Reviewing a nanobody against a DUF3601 domain-containing protein

The surface this binder covers is mostly a strand carrying aromatic, polar and basic side chains, with a second strand beside it, a polar loop nearby, and a hydrophobic patch near the chain's far end. The target is the DUF3601 domain-containing protein from a Chitinophagaceae bacterium, and the binder is a nanobody of 118 residues. Everything here is computed, not measured: the structures are models, and each binding change reflects how a structure prediction model judges that variant's interface. Whether any design binds in reality is unknown. Numbering runs sequentially along each chain as shown, not by an antibody scheme.

Target sequence: MTLQEFSLLPESDKATFVWSGKFQTYRNEEGFTIMLYKVEDFYVEVYYETNTNKRIAFIPIDKARRAELYFEFILN

Starting binder sequence: QVQLVESGGGLVQPGGSLRLSCVDSRSILSKYHSNWYRQAPGKERELVAALLVNGMTFYADSVKGRFTISRDNAKNTVYLQMRDLKPEDTAVYYCNLMSIRPGGKNPWGQGTQVTVSS

The two are predicted to dock like this:
């Protein structure tokens, strides 16, 4: 499955696919805790609202974007 | 500059145990997420365990049930208790604090070697 095909999935199918992947690490933004999963040849960020732990979004990212966001923790 | 000092690494036989420590005398641990990462030669660094400020913990699947992260705020120390060690656990282990504030610093230790070999 490609990143673009993933983006078109219903939310429940996105969840099923992501949970079969490998959790790698996490990061913070104001108000969000963001969990990073590796899925096949790309990555998915799962956004959670920090105070409620409510899942807000599945955001697919490619290798280059992962490097930008997580360089300090994984690649440095 | 903020620095973390890891200790407790070493050579251990399979099935053995080690307790890693990470001391930060200049930060208040309760205001940071506490993390242990590890890196084996030729591999990316991977998150092993996380202890968030709200008390939640996360573990890599490969270490669940064997490793426990904890902290002692009075001693400014984060721990990683490792049990039932396997050769695959051989790596340099790094302590990291992740700021909960946007733009905050995320200090790292120098690493401590863990080698699991018979």
């Amino acid at each position: 499955m490609t990143l673009q095909e993933f983006s078109l999935l219903p939310e429940s199918d996105k969840a099923t696919f992501v949970w079969s992947g490998k959790f790698q690490t996490y990061r913070n933004e104001e108000g969000f805790t963001i969990m990073l999963y590796k899925v096949e040849d790309f990555y998915v960020e799962v956004y959670y609202e920090t105070n409620t732990n409510k899942r807000i979004a599945f955001i697919p990212i490619d290798k280059a974007r992962r490097a930008e966001l997580y360089f300090e923790f994984i690649l440095n | 500059q903020v620095q973390l000092v890891e200790s407790g690494g070493g050579l251990v036989q399979p099935g053995g145990s080690l307790r890693l420590s990470c001391v930060d005398s200049r930060s208040i641990l309760s205001k940071y997420h506490s993390n242990w990462y590890r890196q084996a030669p030729g591999k990316e660094r991977e998150l092993v365990a996380a202890l968030l400020v709200n008390g939640m913990t996360f573990y890599a699947d490969s270490v669940k049930g064997r490793f426990t992260i904890s902290r002692d705020n009075a001693k400014n120390t984060v721990y990683l208790q490792m049990r039932d060690l396997k050769p695959e656990d051989t790596a340099v282990y790094y302590c990291n604090l992740m700021s909960i504030r946007p733009g905050g610093k995320n200090p790292w230790g120098q690493g401590t070697q863990v080698t699991v070999s018979s």

In the starting model, the binder's H33, N35, L47, A50, L52 and M98 all gather around the target's Y26, and N35 also hydrogen-bonds to it. F58 rests on target M35. On the framework side, binder Y37 and W108 touch target F73, E44 forms a salt bridge with target R66, and R45 lies against target I74. This design is the first reference; each variant is compared with the reference of its moment.

Variant 1. M98R, in CDR3, is expected to weaken binding by a wide margin, so the reference stands. M98 packs against target Y26 and F73. With arginine there, the model finds no placement it trusts, so no new contacts can be read. A likely reason is that a long, charged side chain is a poor substitute for a hydrophobic one between two aromatic rings.

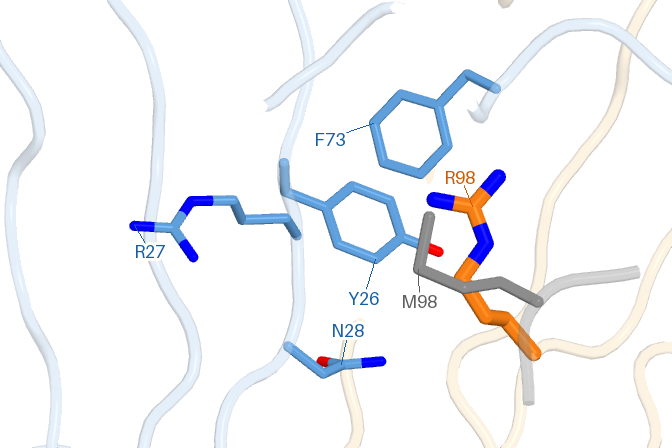
Close-up of M98R near target residues Y26, R27, N28 and F73, with the old side chain gray, the new one orange and the target's residues blue. Here and below, any dashes link polar atoms that lie close in one sampled model; some don't hold up in repeat predictions, and the text doesn't count them.

Variant 2. N35L/F58W/M98F changes one residue in each CDR. Per the model, binding after these swaps moves sharply downward relative to the reference, which is kept. N35 hydrogen-bonds to target Y26, F58 packs on M35, and M98 touches Y26 and F73; none of these contacts can be confirmed in the variant. Leucine cannot make the side-chain hydrogen bond that asparagine can, which may contribute, but the three swaps cannot be separated.

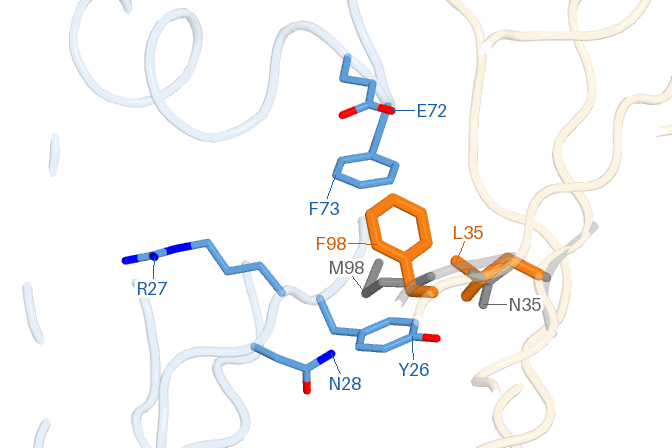
Close-up of M98F and N35L, laid onto the earlier design's pose, near target residues Y26, R27, N28, E72 and F73.

Variant 3. H33R/N35H/F58Y places two swaps in CDR1 and one in CDR2. Together they are predicted to weaken binding to the target greatly, and the reference is unchanged. H33 and N35 both sit on target Y26, while F58 covers M35. The modelled complex is too uncertain to show what replaces them. Added charge and bulk beside Y26 may be hard to accommodate, though no single swap can be blamed.

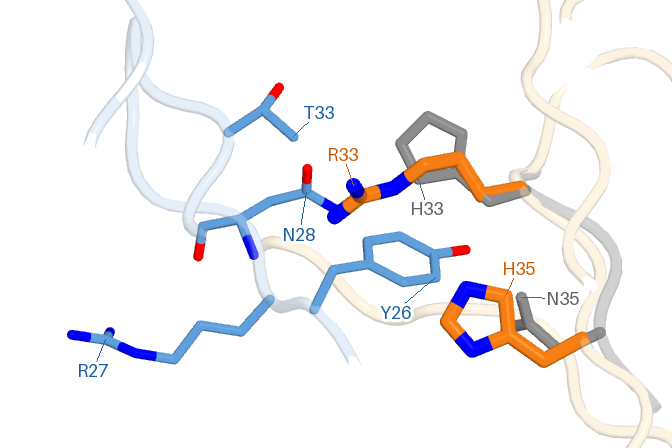
Close-up of H33R and N35H, laid onto the earlier design's pose, near target residues Y26, R27, N28 and T33.

Variant 4. For the L52V variant, in CDR2, we'd expect binding to be weaker than the reference's, a plain loss rather than a drastic one; the reference holds. L52 packs on target Y26, and the model gives no reliable position for its replacement. Valine is also hydrophobic but shorter, so it probably fills the space less well.

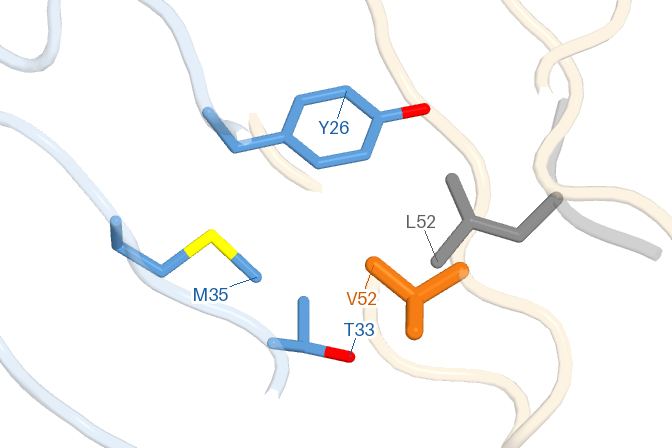
Close-up of L52V near target residues Y26, T33 and M35.

Variant 5. Y32H/N54A/I100T, one swap per CDR, is predicted to shift binding to the target favorably when placed in the reference, and it becomes the new reference. None of the three original residues has a steady target contact. In the new model A54 packs on target N51 and its backbone hydrogen-bonds to N53, while T100 packs on T50. The whole pose shifts: H33 now packs on and hydrogen-bonds to target T33, and L52 packs on T33 too, but binder Y37 loses T25 and F73, and E44 loses R66. The smaller side chains at 54 and 100 may let the loops sit closer to the target's polar loop. The gain belongs to the trio, since nothing isolates one swap.

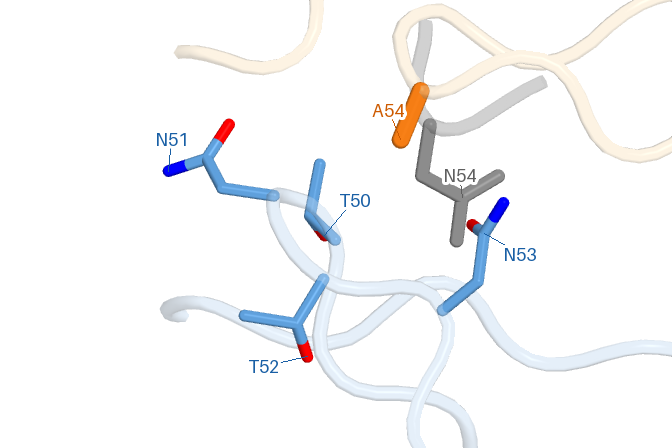
Close-up of N54A, with the old binder laid onto the new pose, near target residues T50, N51, T52 and N53.

Variant 6. M56S/Y59R/S99G, two swaps in CDR2 and one in CDR3, is expected to weaken binding severely, leaving the reference in place. M56 packs on target Y48 and N53; S56 instead hydrogen-bonds to N53 and no longer covers Y48. Residue 59 only grazes F23 before and after, and residue 99 keeps its backbone hydrogen bond to N28. Lost hydrophobic cover over Y48 is a plausible cause, but the swaps came together.

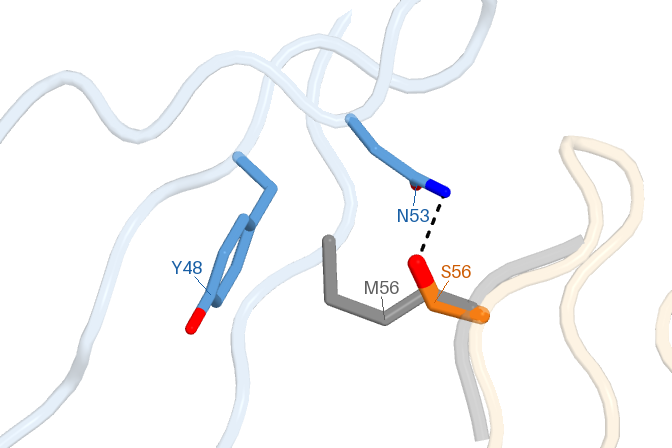
Close-up of M56S near target residues Y48 and N53.

Variant 7. Per the model, binding after K105E, a charge reversal in CDR3, moves neither up nor down relative to the reference, which is retained. Neither lysine nor glutamate has a steady target contact, so the side chain probably sits too far out for its charge to matter.

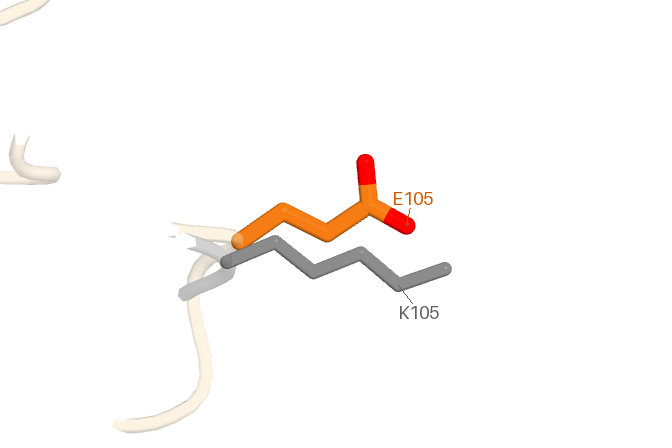
Close-up of K105E, where no target residue is close enough to be drawn.

Variant 8. F58W, in CDR2, is predicted to weaken binding to the target heavily, so the reference remains. F58 is now surrounded by target F23, M35 and Y48. With tryptophan the model no longer settles on a trustworthy arrangement. Both side chains are aromatic, so size is the likelier problem: the pocket that holds phenylalanine may not admit the larger ring system.

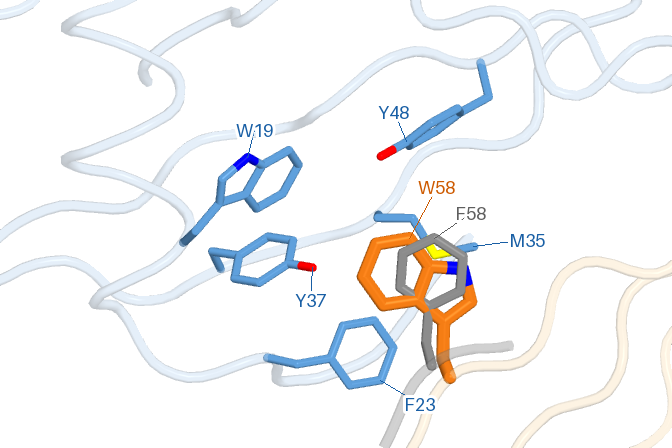
Close-up of F58W near target residues W19, F23, M35, Y37 and Y48.

Variant 9. For the M98N variant, in CDR3, we'd expect binding to be stronger than the reference's, and it becomes the new reference. In the shifted pose M98 packs on target Y26 alone. N98 keeps that contact and adds a hydrogen bond to N28. A short, polar, uncharged side chain seems to suit this spot, beside both an aromatic ring and an asparagine.

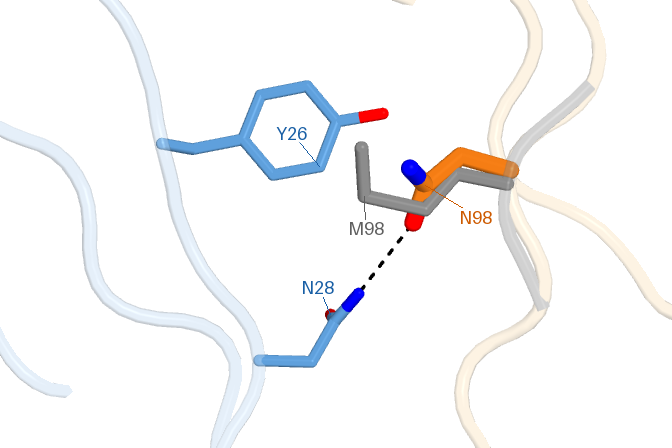
Close-up of M98N near target residues Y26 and N28.

Variant 10. H32Y/A54N/T100I restores the starting residues at three positions, one per CDR. Placed in the reference, it is predicted to shift binding unfavorably, and by a lot; the reference is kept. A54's contacts with target N51 and N53, and T100's with T50, can no longer be placed with confidence. The result agrees with variant 5 that this set matters, without showing which member matters most.

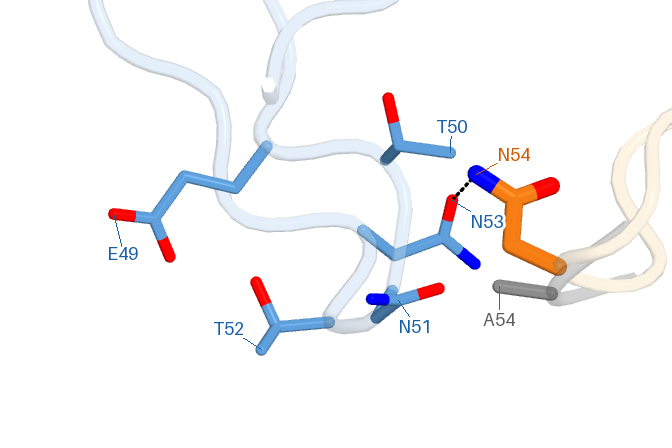
Close-up of A54N near target residues E49, T50, N51, T52 and N53.

Variant 11. Y59I, in CDR2, is expected to weaken binding markedly, and the reference stands. Y59 makes only marginal contact with target F23, and I59 makes none that is steady. The larger changes are next door: L52 loses M35 and F58 loses Y48. Tyrosine may therefore help mainly by supporting its neighbors.

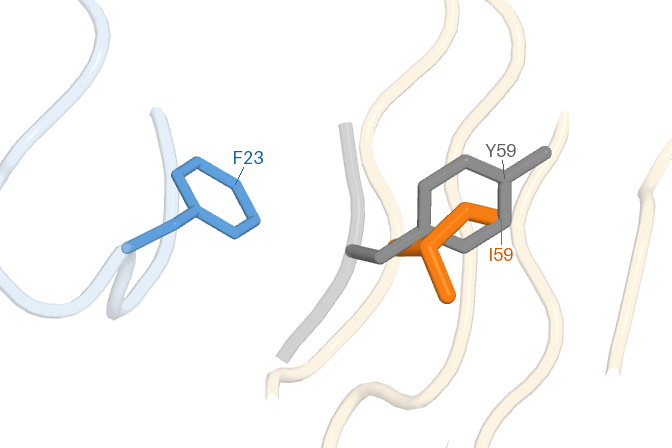
Close-up of Y59I near target residue F23.

Variant 12. Per the model, binding after L52Y, in CDR2, moves steeply downward relative to the reference, which is not replaced. L52 packs on target T33 and M35, and the variant yields no dependable contacts. Tyrosine is bulkier and carries a polar hydroxyl, and either feature could be unwelcome here. With variant 4, this leaves leucine favored over both a shorter and a larger side chain.

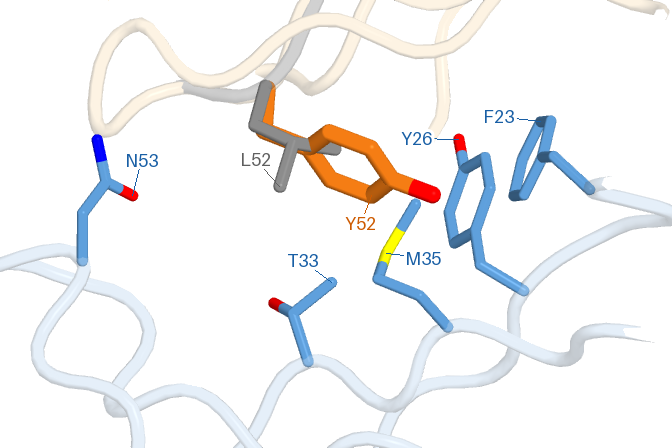
Close-up of L52Y, laid onto the earlier design's pose, near target residues F23, Y26, T33, M35 and N53.

Variant 13. A54Y/F58Y/S99T, two swaps in CDR2 and one in CDR3, is predicted to weaken binding to the target strongly; the reference is untouched. A54 lies against target N51, F58 sits among F23, M35, Y37 and Y48, and the backbone of S99 hydrogen-bonds to N28. None of this survives with any certainty. A large side chain at 54 may crowd the target's loop, but the swaps are not separable.

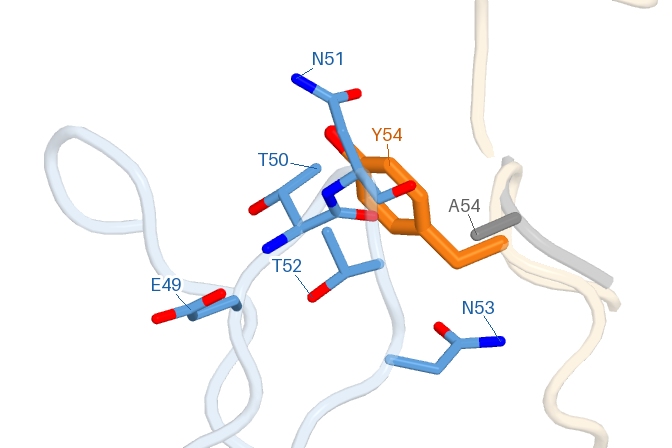
Close-up of A54Y, laid onto the earlier design's pose, near target residues E49, T50, N51, T52 and N53.

Variant 14. For the T57A variant, in CDR2, we'd expect binding to be stronger than the reference's, and it becomes the new reference. Neither threonine nor alanine has a steady target contact, and the one recorded change is a loss, F58 no longer packing on target Y37. The contacts do not explain this gain.

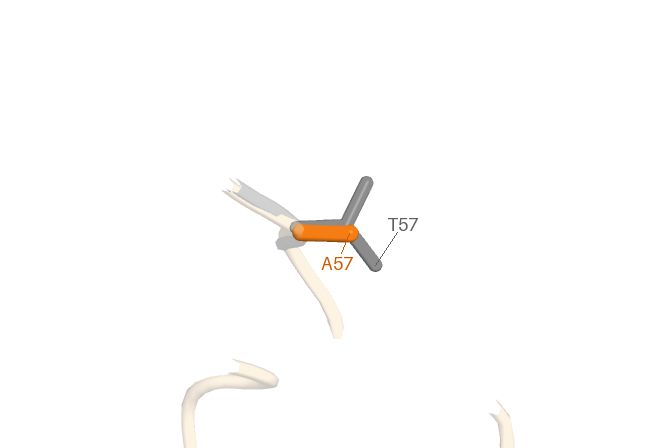
Close-up of T57A, where no target residue is close enough to be drawn.

Variant 15. T100R, in CDR3, when placed in the reference, is predicted to shift binding to the target unfavorably, a plain loss; the reference stays. T100 packs on target T50, whereas R100 finds no steady partner, and the neighboring S99 loses its backbone hydrogen bond to N28. The longer, charged side chain probably disturbs the loop's close approach.

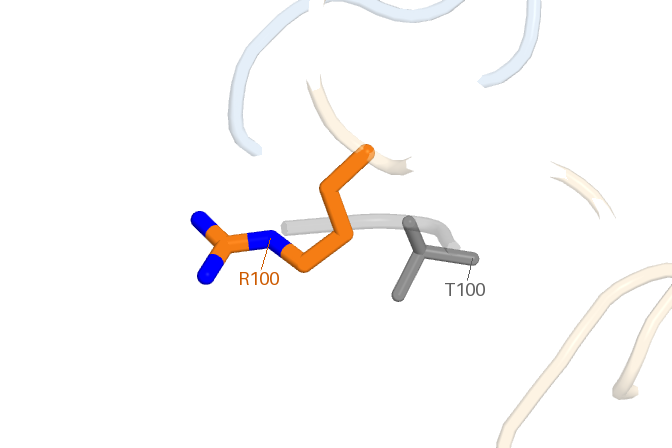
Close-up of T100R, with the old binder laid onto the new pose and no target residue close enough to be drawn.

Variant 16. A50W, in CDR2, is expected to weaken binding drastically, so the reference is kept. A50 packs on target Y26, and with tryptophan the model offers no credible pose. Replacing one of the smallest side chains with the largest probably overfills a tight space.

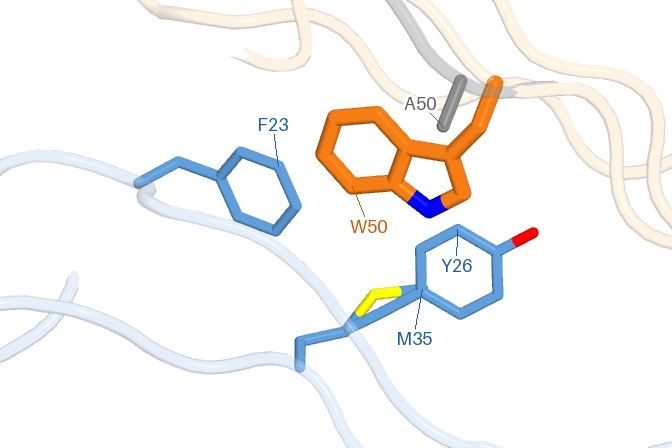
Close-up of A50W near target residues F23, Y26 and M35.

The best design overall is therefore the one reached at variant 14, carrying Y32H, N54A, T57A, M98N and I100T. It is predicted to bind far better than the start, with a confidently modelled interface.

Final binder sequence: QVQLVESGGGLVQPGGSLRLSCVDSRSILSKHHSNWYRQAPGKERELVAALLVAGMAFYADSVKGRFTISRDNAKNTVYLQMRDLKPEDTAVYYCNLNSTRPGGKNPWGQGTQVTVSS

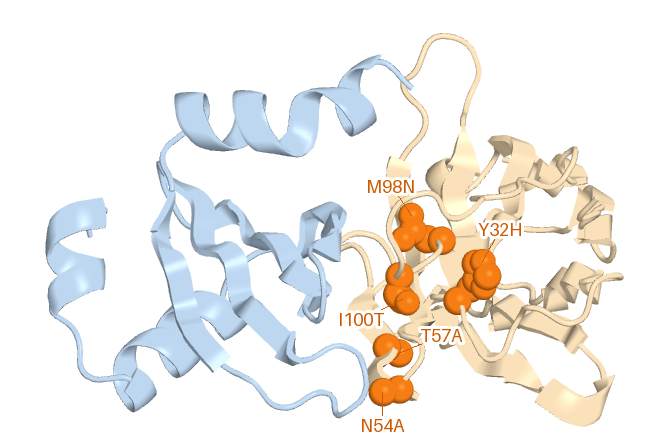
The whole final complex, with the target pale blue, the binder pale orange, and the side chains that differ from the start shown as orange spheres.

What this target wants, as far as the predictions go, is a close-fitting center with small, polar-compatible edges. Around target Y26, they favor a small alanine at 50 and a short, polar, uncharged asparagine at 98, where arginine fares badly. H33 and N35 supply hydrogen bonds there, though their replacements were only tried in combination. Over the target's F23, M35 and Y48, they favor phenylalanine at 58 and leucine at 52; tryptophan at 58, and valine or tyrosine at 52, each lose ground alone. Y59 is worth keeping despite its slight contact, and M56 probably is too, though its evidence comes from a joint swap. Along the target's loop from T50 to N53, small residues at 54 and 100 look best: arginine at 100 costs binding by itself, while the case for A54 rests on grouped swaps. Avoid added bulk in the center and long charged side chains at 98 and 100. Position 105 appears indifferent to charge, and the benefit of A57 remains unexplained.